How does a binder get a grip on a surface where greasy side chains, acidic groups and exposed backbone lie side by side? That is the problem at this site on 1,4-dihydroxy-2-naphthoyl-CoA hydrolase from Actinomycetota, and the binder here is a 115-residue nanobody. All structures and binding changes come from computer prediction, with nothing measured at the bench.

The target sequence: MSGSALIDLEIESSTEGEVRARVPVTDGLKQPLGLVHGGVYAVIADALTAGDGRVVTSQTSFLRPVVSGTMAVVARRRHSGRTTAVWETDVADGEGRLCAVVRTTVARG

The starting nanobody, numbered sequentially rather than by an antibody scheme: QLQLVESGGGLVQAGGSMRLSCAASRNVENYEVGWHRQAPGKQRELVAKILKLLIQYADSVKGRFTISRDNTKNTVYLQMNSLKVEDTAVYYCAAEKIGYLEEYWGQGTQVTVSS

Backbone model:
Amino acid sequence: MSGSALIDLEIESSTEGEVRARVPVTDGLKQPLGLVHGGVYAVIADALTAGDGRVVTSQTSFLRPVVSGTMAVVARRRHSGRTTAVWETDVADGEGRLCAVVRTTVARG
Amino acid sequence: QLQLVESGGGLVQAGGSMRLSCAASRNVENYEVGWHRQAPGKQRELVAKILKLLIQYADSVKGRFTISRDNTKNTVYLQMNSLKVEDTAVYYCAAEKIGYLEEYWGQGTQVTVSS
Repeated sequence: MSGSALIDLEIESSTEGEVRARVPVTDGLKQPLGLVHGGVYAVIADALTAGDGRVVTSQTSFLRPVVSGTMAVVARRRHSGRTTAVWETDVADGEGRLCAVVRTTVARG
Repeated sequence: QLQLVESGGGLVQAGGSMRLSCAASRNVENYEVGWHRQAPGKQRELVAKILKLLIQYADSVKGRFTISRDNTKNTVYLQMNSLKVEDTAVYYCAAEKIGYLEEYWGQGTQVTVSS
């Protein structure tokens, strides 16, 4: 199974320090119990912070399982330094409920 | 600015294969890079894109086309197999730096699939 077949990420807007995206929940994103696999959130966050550089730390808080629909994702830069940036990526389900938060520290090149 | 130059297009028989190349003027590792196509009289549509470990294909090309990148050559490829007449279009390479207002396009390369 190719990695691209797992995550269909559509960027809705991309402005300085804020990226909004939608990710449909497909069967390929789910773990055996039918919930979106927790690693998916980190992969999404890594992709949305790519413009700042390479992720050096990542922490995911799992708040609510996601089972279907379309995830609404917002990544926001919380800190912008010369050599590092910190982002928070919020993942909500199709009903707008916050399901995961990913905090990433990015080494700027 | 970032420049993108497509190559590898041309005439091919249905069922054949072709590889397109998108050469970037500098490193695009931190960009979303993709291929789009526009057939005569139709709107431009996404074919495939790559961002970090994420690869996305249009449904019409899944299983037939493969996107890849070689960051040492600043090049993104589109391998097209099992070509169909409906794949005939001008193919464009595009790059977007996510989290910035920064988008670049190439001039396009013609792909013509004859029956």

What happens when the binder's Asn30, which rests against target Ala50 from CDR1, changes to Leu? The variant ranks worse than the start and has no reliable binding pose. A polar side chain may suit this spot better.

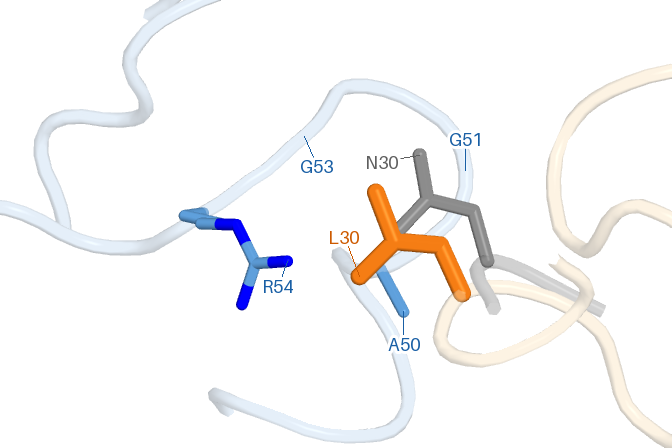
Asn30 to Leu near target Ala50 and Gly51, with the old side chain gray, the new one orange and target residues blue. These views use one predicted model apiece and draw its polar contacts as dashes; some don't hold up in repeat predictions, and the text doesn't count them.

In CDR3, Tyr100 lies against target Gly51 and hydrogen-bonds to Asp52, so what does Tyr100 to Ser do? Predicted affinity is lower, and the nanobody cannot be placed with confidence. Serine is probably too small to cover this patch.

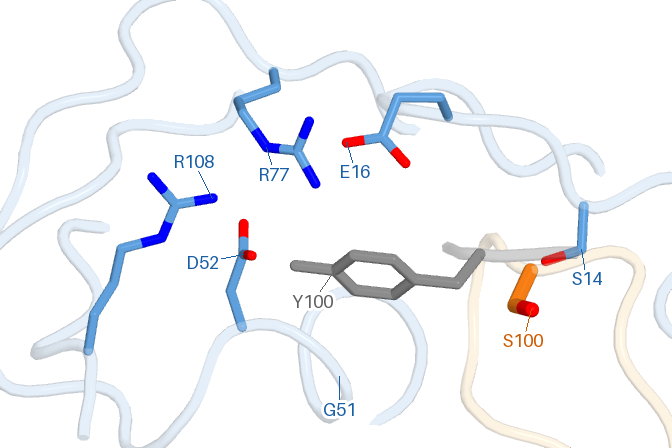
Tyr100 to Ser, overlaid on the earlier pose near target Gly51 and Asp52.

How about Ile98 to Leu, where CDR3 meets target Ile11, Val19 and Leu48? This ranks better and becomes the best design so far. Leucine keeps the same partners, while binder Leu53 gains a backbone hydrogen bond to target Ile7 and binder Gln56 loses its bond to target Asp8. The different branching may let the whole nanobody settle more comfortably.

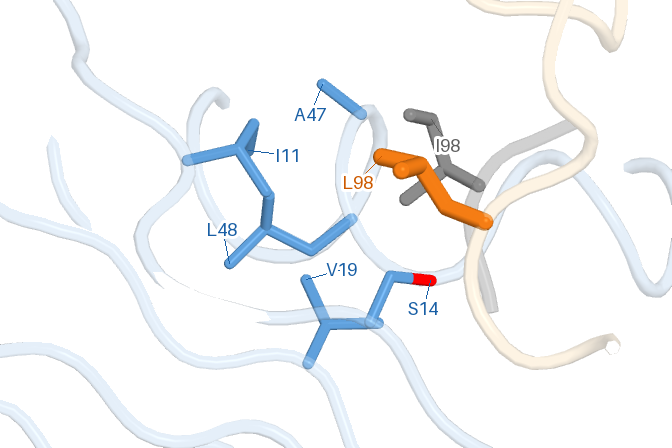
Ile98 to Leu among target Ile11, Val19 and Leu48.

Next door, Lys97 touches target Gly51; what comes of Lys97 to Arg? The predicted effect is positive, and the substitution is kept. Arginine holds that contact and adds a hydrogen bond to the Gly51 backbone, a plausible source of the gain.

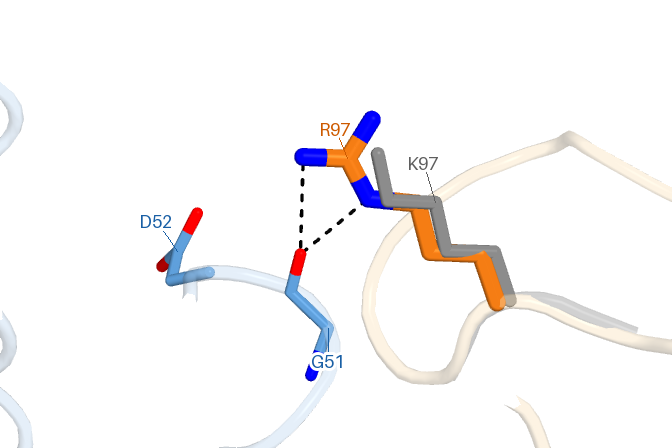
Lys97 to Arg beside target Gly51 and Asp52.

Does Leu51 to Ile matter, at a CDR2 position that sits on Ala47 of the target's helix? The variant is predicted to bind far more tightly and is carried forward. Isoleucine still touches Ala47, and binder Leu98 loses touch with target Val19, so the contacts do not explain the gain. Branching closer to the backbone might steady CDR2.

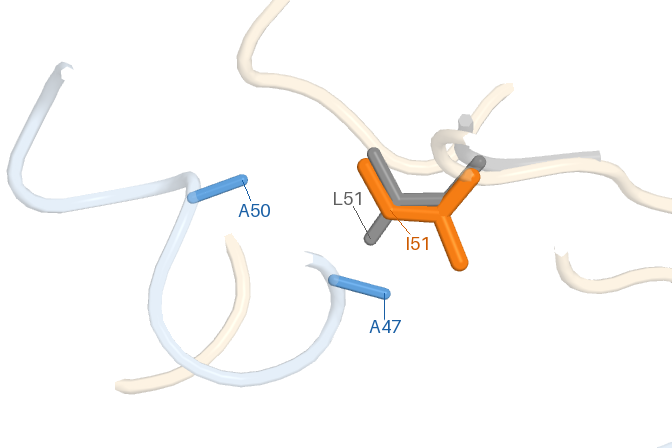
Leu51 to Ile beside target Ala47 and Ala50.

Binder Ile55 in CDR2 touches target Ala5 and pairs its backbone with Ile7 and Leu9, while Arg97 bonds to target Gly51. What if Ile55 to Leu and Arg97 to Leu come together? The pair ranks worse than the best design so far. Leu55 keeps the backbone pairing and shifts to target Leu6; Leu97 touches Gly51 without the hydrogen bond. That loss may matter, but either substitution could be responsible.

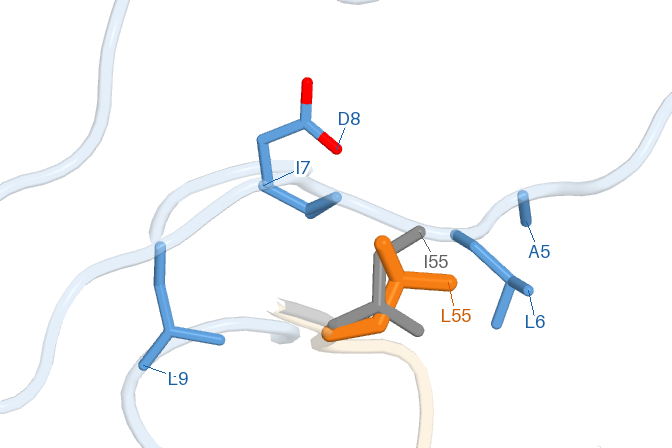
Ile55 to Leu along target residues Ala5 through Leu9.

What about Ile51 to Ala, over target Ala47, together with Leu101 to Glu, where CDR3 only grazes target Ser14, Thr15 and Glu16? Predicted affinity is much lower. Glu101 meets Thr15 and bonds through its backbone to Glu16, but Ala51 has no stable contact, and binder Lys52 stops resting on target Asp46 and Ala47. A loosened hold on the helix is a likely cause, though the added charge near Glu16 could contribute.

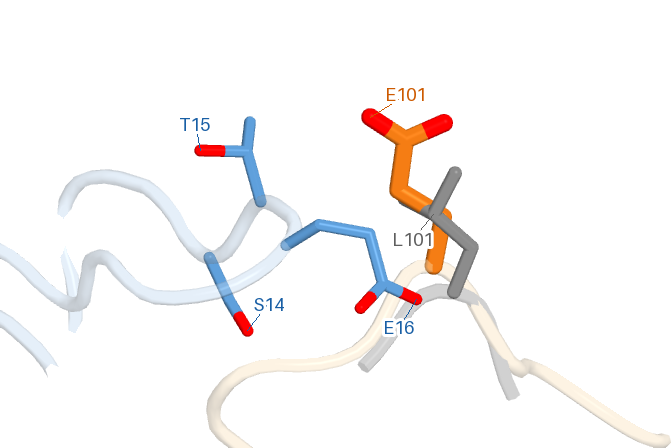
Leu101 to Glu beside target Ser14, Thr15 and Glu16.

Glu32 in CDR1 just brushes target Ile11, and Arg97 holds the backbone of target Gly51. How do Glu32 to Ser and Arg97 to Trp fare? The ranking is about the same, and neither is kept. Ser32 makes no lasting contact, while Trp97 lies across target Gly51 and Asp52. Broader packing, or new hydrogen bonds from binder Asn30 and Gln56, may offset the bond that arginine made.

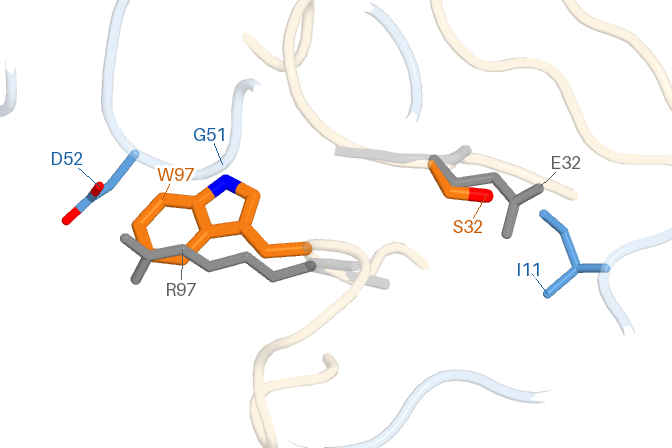
Arg97 to Trp and Glu32 to Ser with target Ile11, Gly51 and Asp52.

What does Leu54 to Asp do, where CDR2 contacts target Ile7, Leu9, Ile44 and Ala47? This variant ranks far worse, with no dependable pose. The likely reason is that a carboxylate must shed its water to enter this hydrophobic pocket and gets little in return.

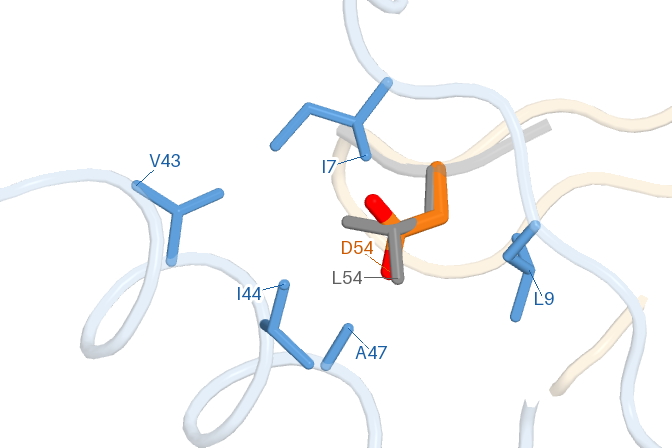
Leu54 to Asp, overlaid on the earlier pose among target Ile7, Leu9, Ile44 and Ala47.

Binder Asn30 touches target Ala50, while Leu53 in CDR2 touches target Val43 and pairs with the backbone of Leu6 and Ile7. What follows from Asn30 to Tyr with Leu53 to Ile? The nanobody is predicted to bind more weakly. Tyr30 additionally reaches target Gly53 and Arg54, but Ile53 keeps only the Val43 contact, and binder Ile55 loses its bond to target Ile7. Frayed backbone pairing may be the cost, though neither substitution is tested alone.

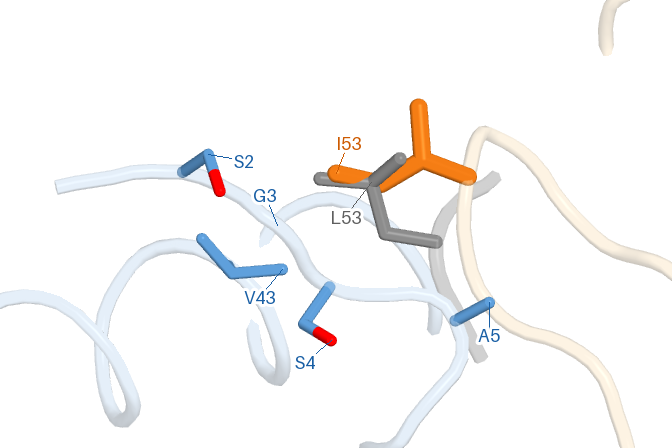
Leu53 to Ile near target Ser4, Ala5 and Val43.

And Ile55 to Val, at the position that touches target Ala5 and pairs with Ile7 and Leu9? Predicted affinity is higher, making this the best design so far. Valine preserves the pairing and rests on target Leu6, while binder Gln56 gains a bond to the backbone of target Ile11. A compact, strand-favoring side chain may fit this stretch more easily.

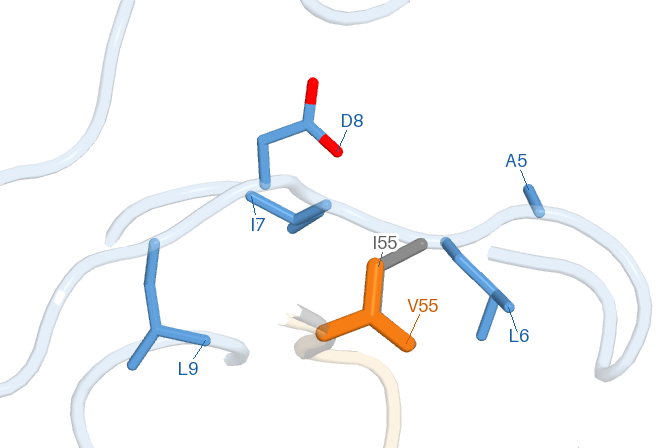
Ile55 to Val along target residues Ala5 through Leu9.

Binder Leu54 now contacts target Ile7, Leu9 and Ala47, and Tyr100 hydrogen-bonds to target Asp52 and Arg108. What is the effect of Leu54 to Phe plus Tyr100 to Trp? The prediction is essentially unchanged, so the pair is left behind. Phe54 also reaches target Val43 and Ile44, and Trp100 covers target Gly51, Asp52 and Arg108. Binder Leu53 and Gln56 lose contacts, perhaps cancelling what the larger rings add.

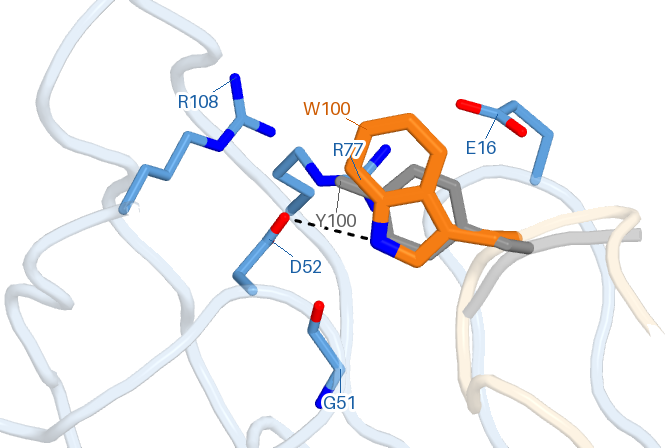
Tyr100 to Trp near target Gly51, Asp52 and Arg108.

The backbone of Gly99 in CDR3 hydrogen-bonds to target Ser14, Gly17 and Arg77; how does Gly99 to Lys turn out? The predicted effect is strongly negative, and no trustworthy pose emerges. There is probably no room for a long side chain, especially a positive one so near Arg77.

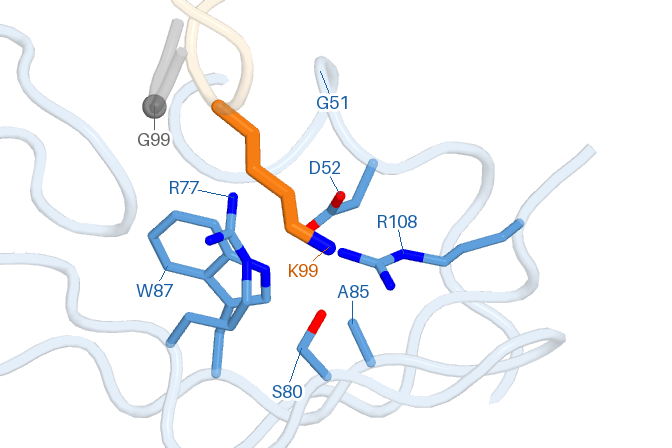
Gly99 to Lys, overlaid on the earlier pose near target Asp52, Arg77 and Trp87.

What of Glu32 to Leu, at the fringe of target Ile11, combined with Tyr100 to Leu, replacing the partner of target Asp52 and Arg108? The variant ranks better, and both substitutions stay. Leu32 still only skims Ile11, while Leu100 sits on target Gly51 and Asp52. Binder Glu96 gains a bond to target Ser14, and Leu98 regains target Ile11 and Val19. Tyrosine's hydrogen bonds appear dispensable, though the credit cannot be divided.

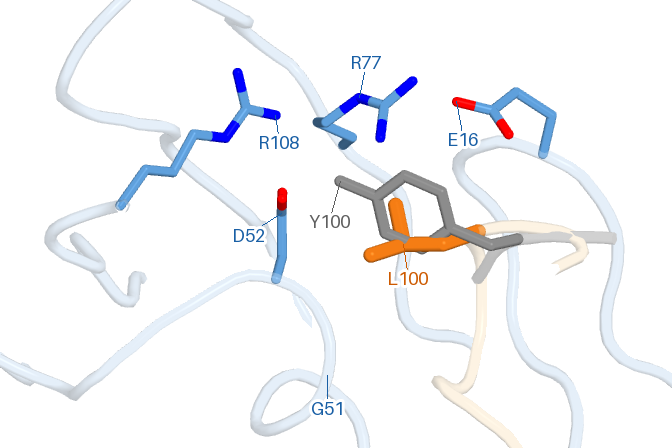
Tyr100 to Leu near target Gly51, Asp52 and Arg108.

With binder Leu101 now lying against target Thr15 and Glu16, what does Leu101 to Gly do? Predicted affinity stays about level, and leucine is retained. Glycine hardly reaches Glu16, which suggests that the side chain here contributes little.

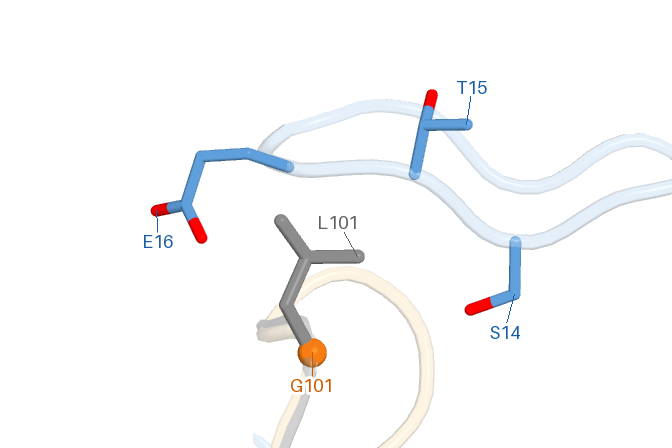
Leu101 to Gly beside target Ser14, Thr15 and Glu16.

Binder Ile51 and Leu54 share target Ala47, and Leu54 also meets target Ile7, Leu9 and Ile44. How do Ile51 to Leu and Leu54 to Ser play out? Together they rank far worse. Leu51 still touches Ala47 and Ser54 bonds to the backbone of Ile7 and Leu9, but the hydrophobic packing at 54 is gone. Both probably hurt, since one reverses a large gain and the other vacates the pocket.

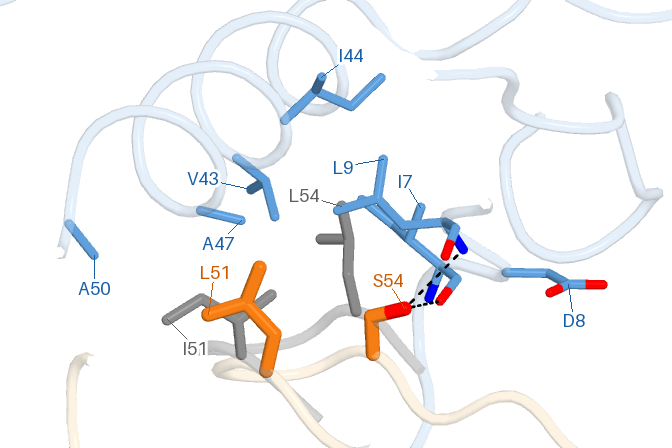
Leu54 to Ser and Ile51 to Leu with target Ile7, Leu9, Ile44 and Ala47.

The best design overall carries Glu32 to Leu, Leu51 to Ile, Ile55 to Val, Lys97 to Arg, Ile98 to Leu and Tyr100 to Leu. It ranks far better than the start, and its interface is predicted with confidence.

Its sequence: QLQLVESGGGLVQAGGSMRLSCAASRNVENYLVGWHRQAPGKQRELVAKIIKLLVQYADSVKGRFTISRDNTKNTVYLQMNSLKVEDTAVYYCAAERLGLLEEYWGQGTQVTVSS

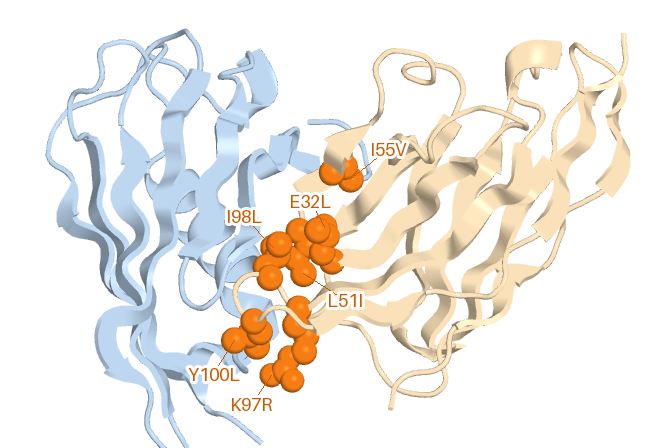
The final complex, with the target pale blue, the binder pale orange and side chains that differ from the start as orange spheres.

For this target, the predictions favor a grip shared between CDR2 and CDR3. In CDR2, that means isoleucine at 51 against the target's helix and a sizable hydrophobic residue at 54, in the pocket formed by target Ile7, Leu9, Ile44 and Ala47. On either side, binder Leu53 and Val55 pair with the target's backbone.

In CDR3, they favor arginine at 97 bonding to target Gly51, leucine at 98 among target Ile11, Val19 and Leu48, and glycine at 99. Binder position 100 appears to need nonpolar bulk, for which leucine is enough, while 101 can lose its side chain at little predicted cost.

The things to avoid are polar or charged residues at binder position 54, very small ones at 51 or 100, a long side chain at 99, leucine at 30, and changes that disturb the backbone pairing. Shape deserves as much attention as polarity: the largest predicted gain comes from simply exchanging leucine for its isomer.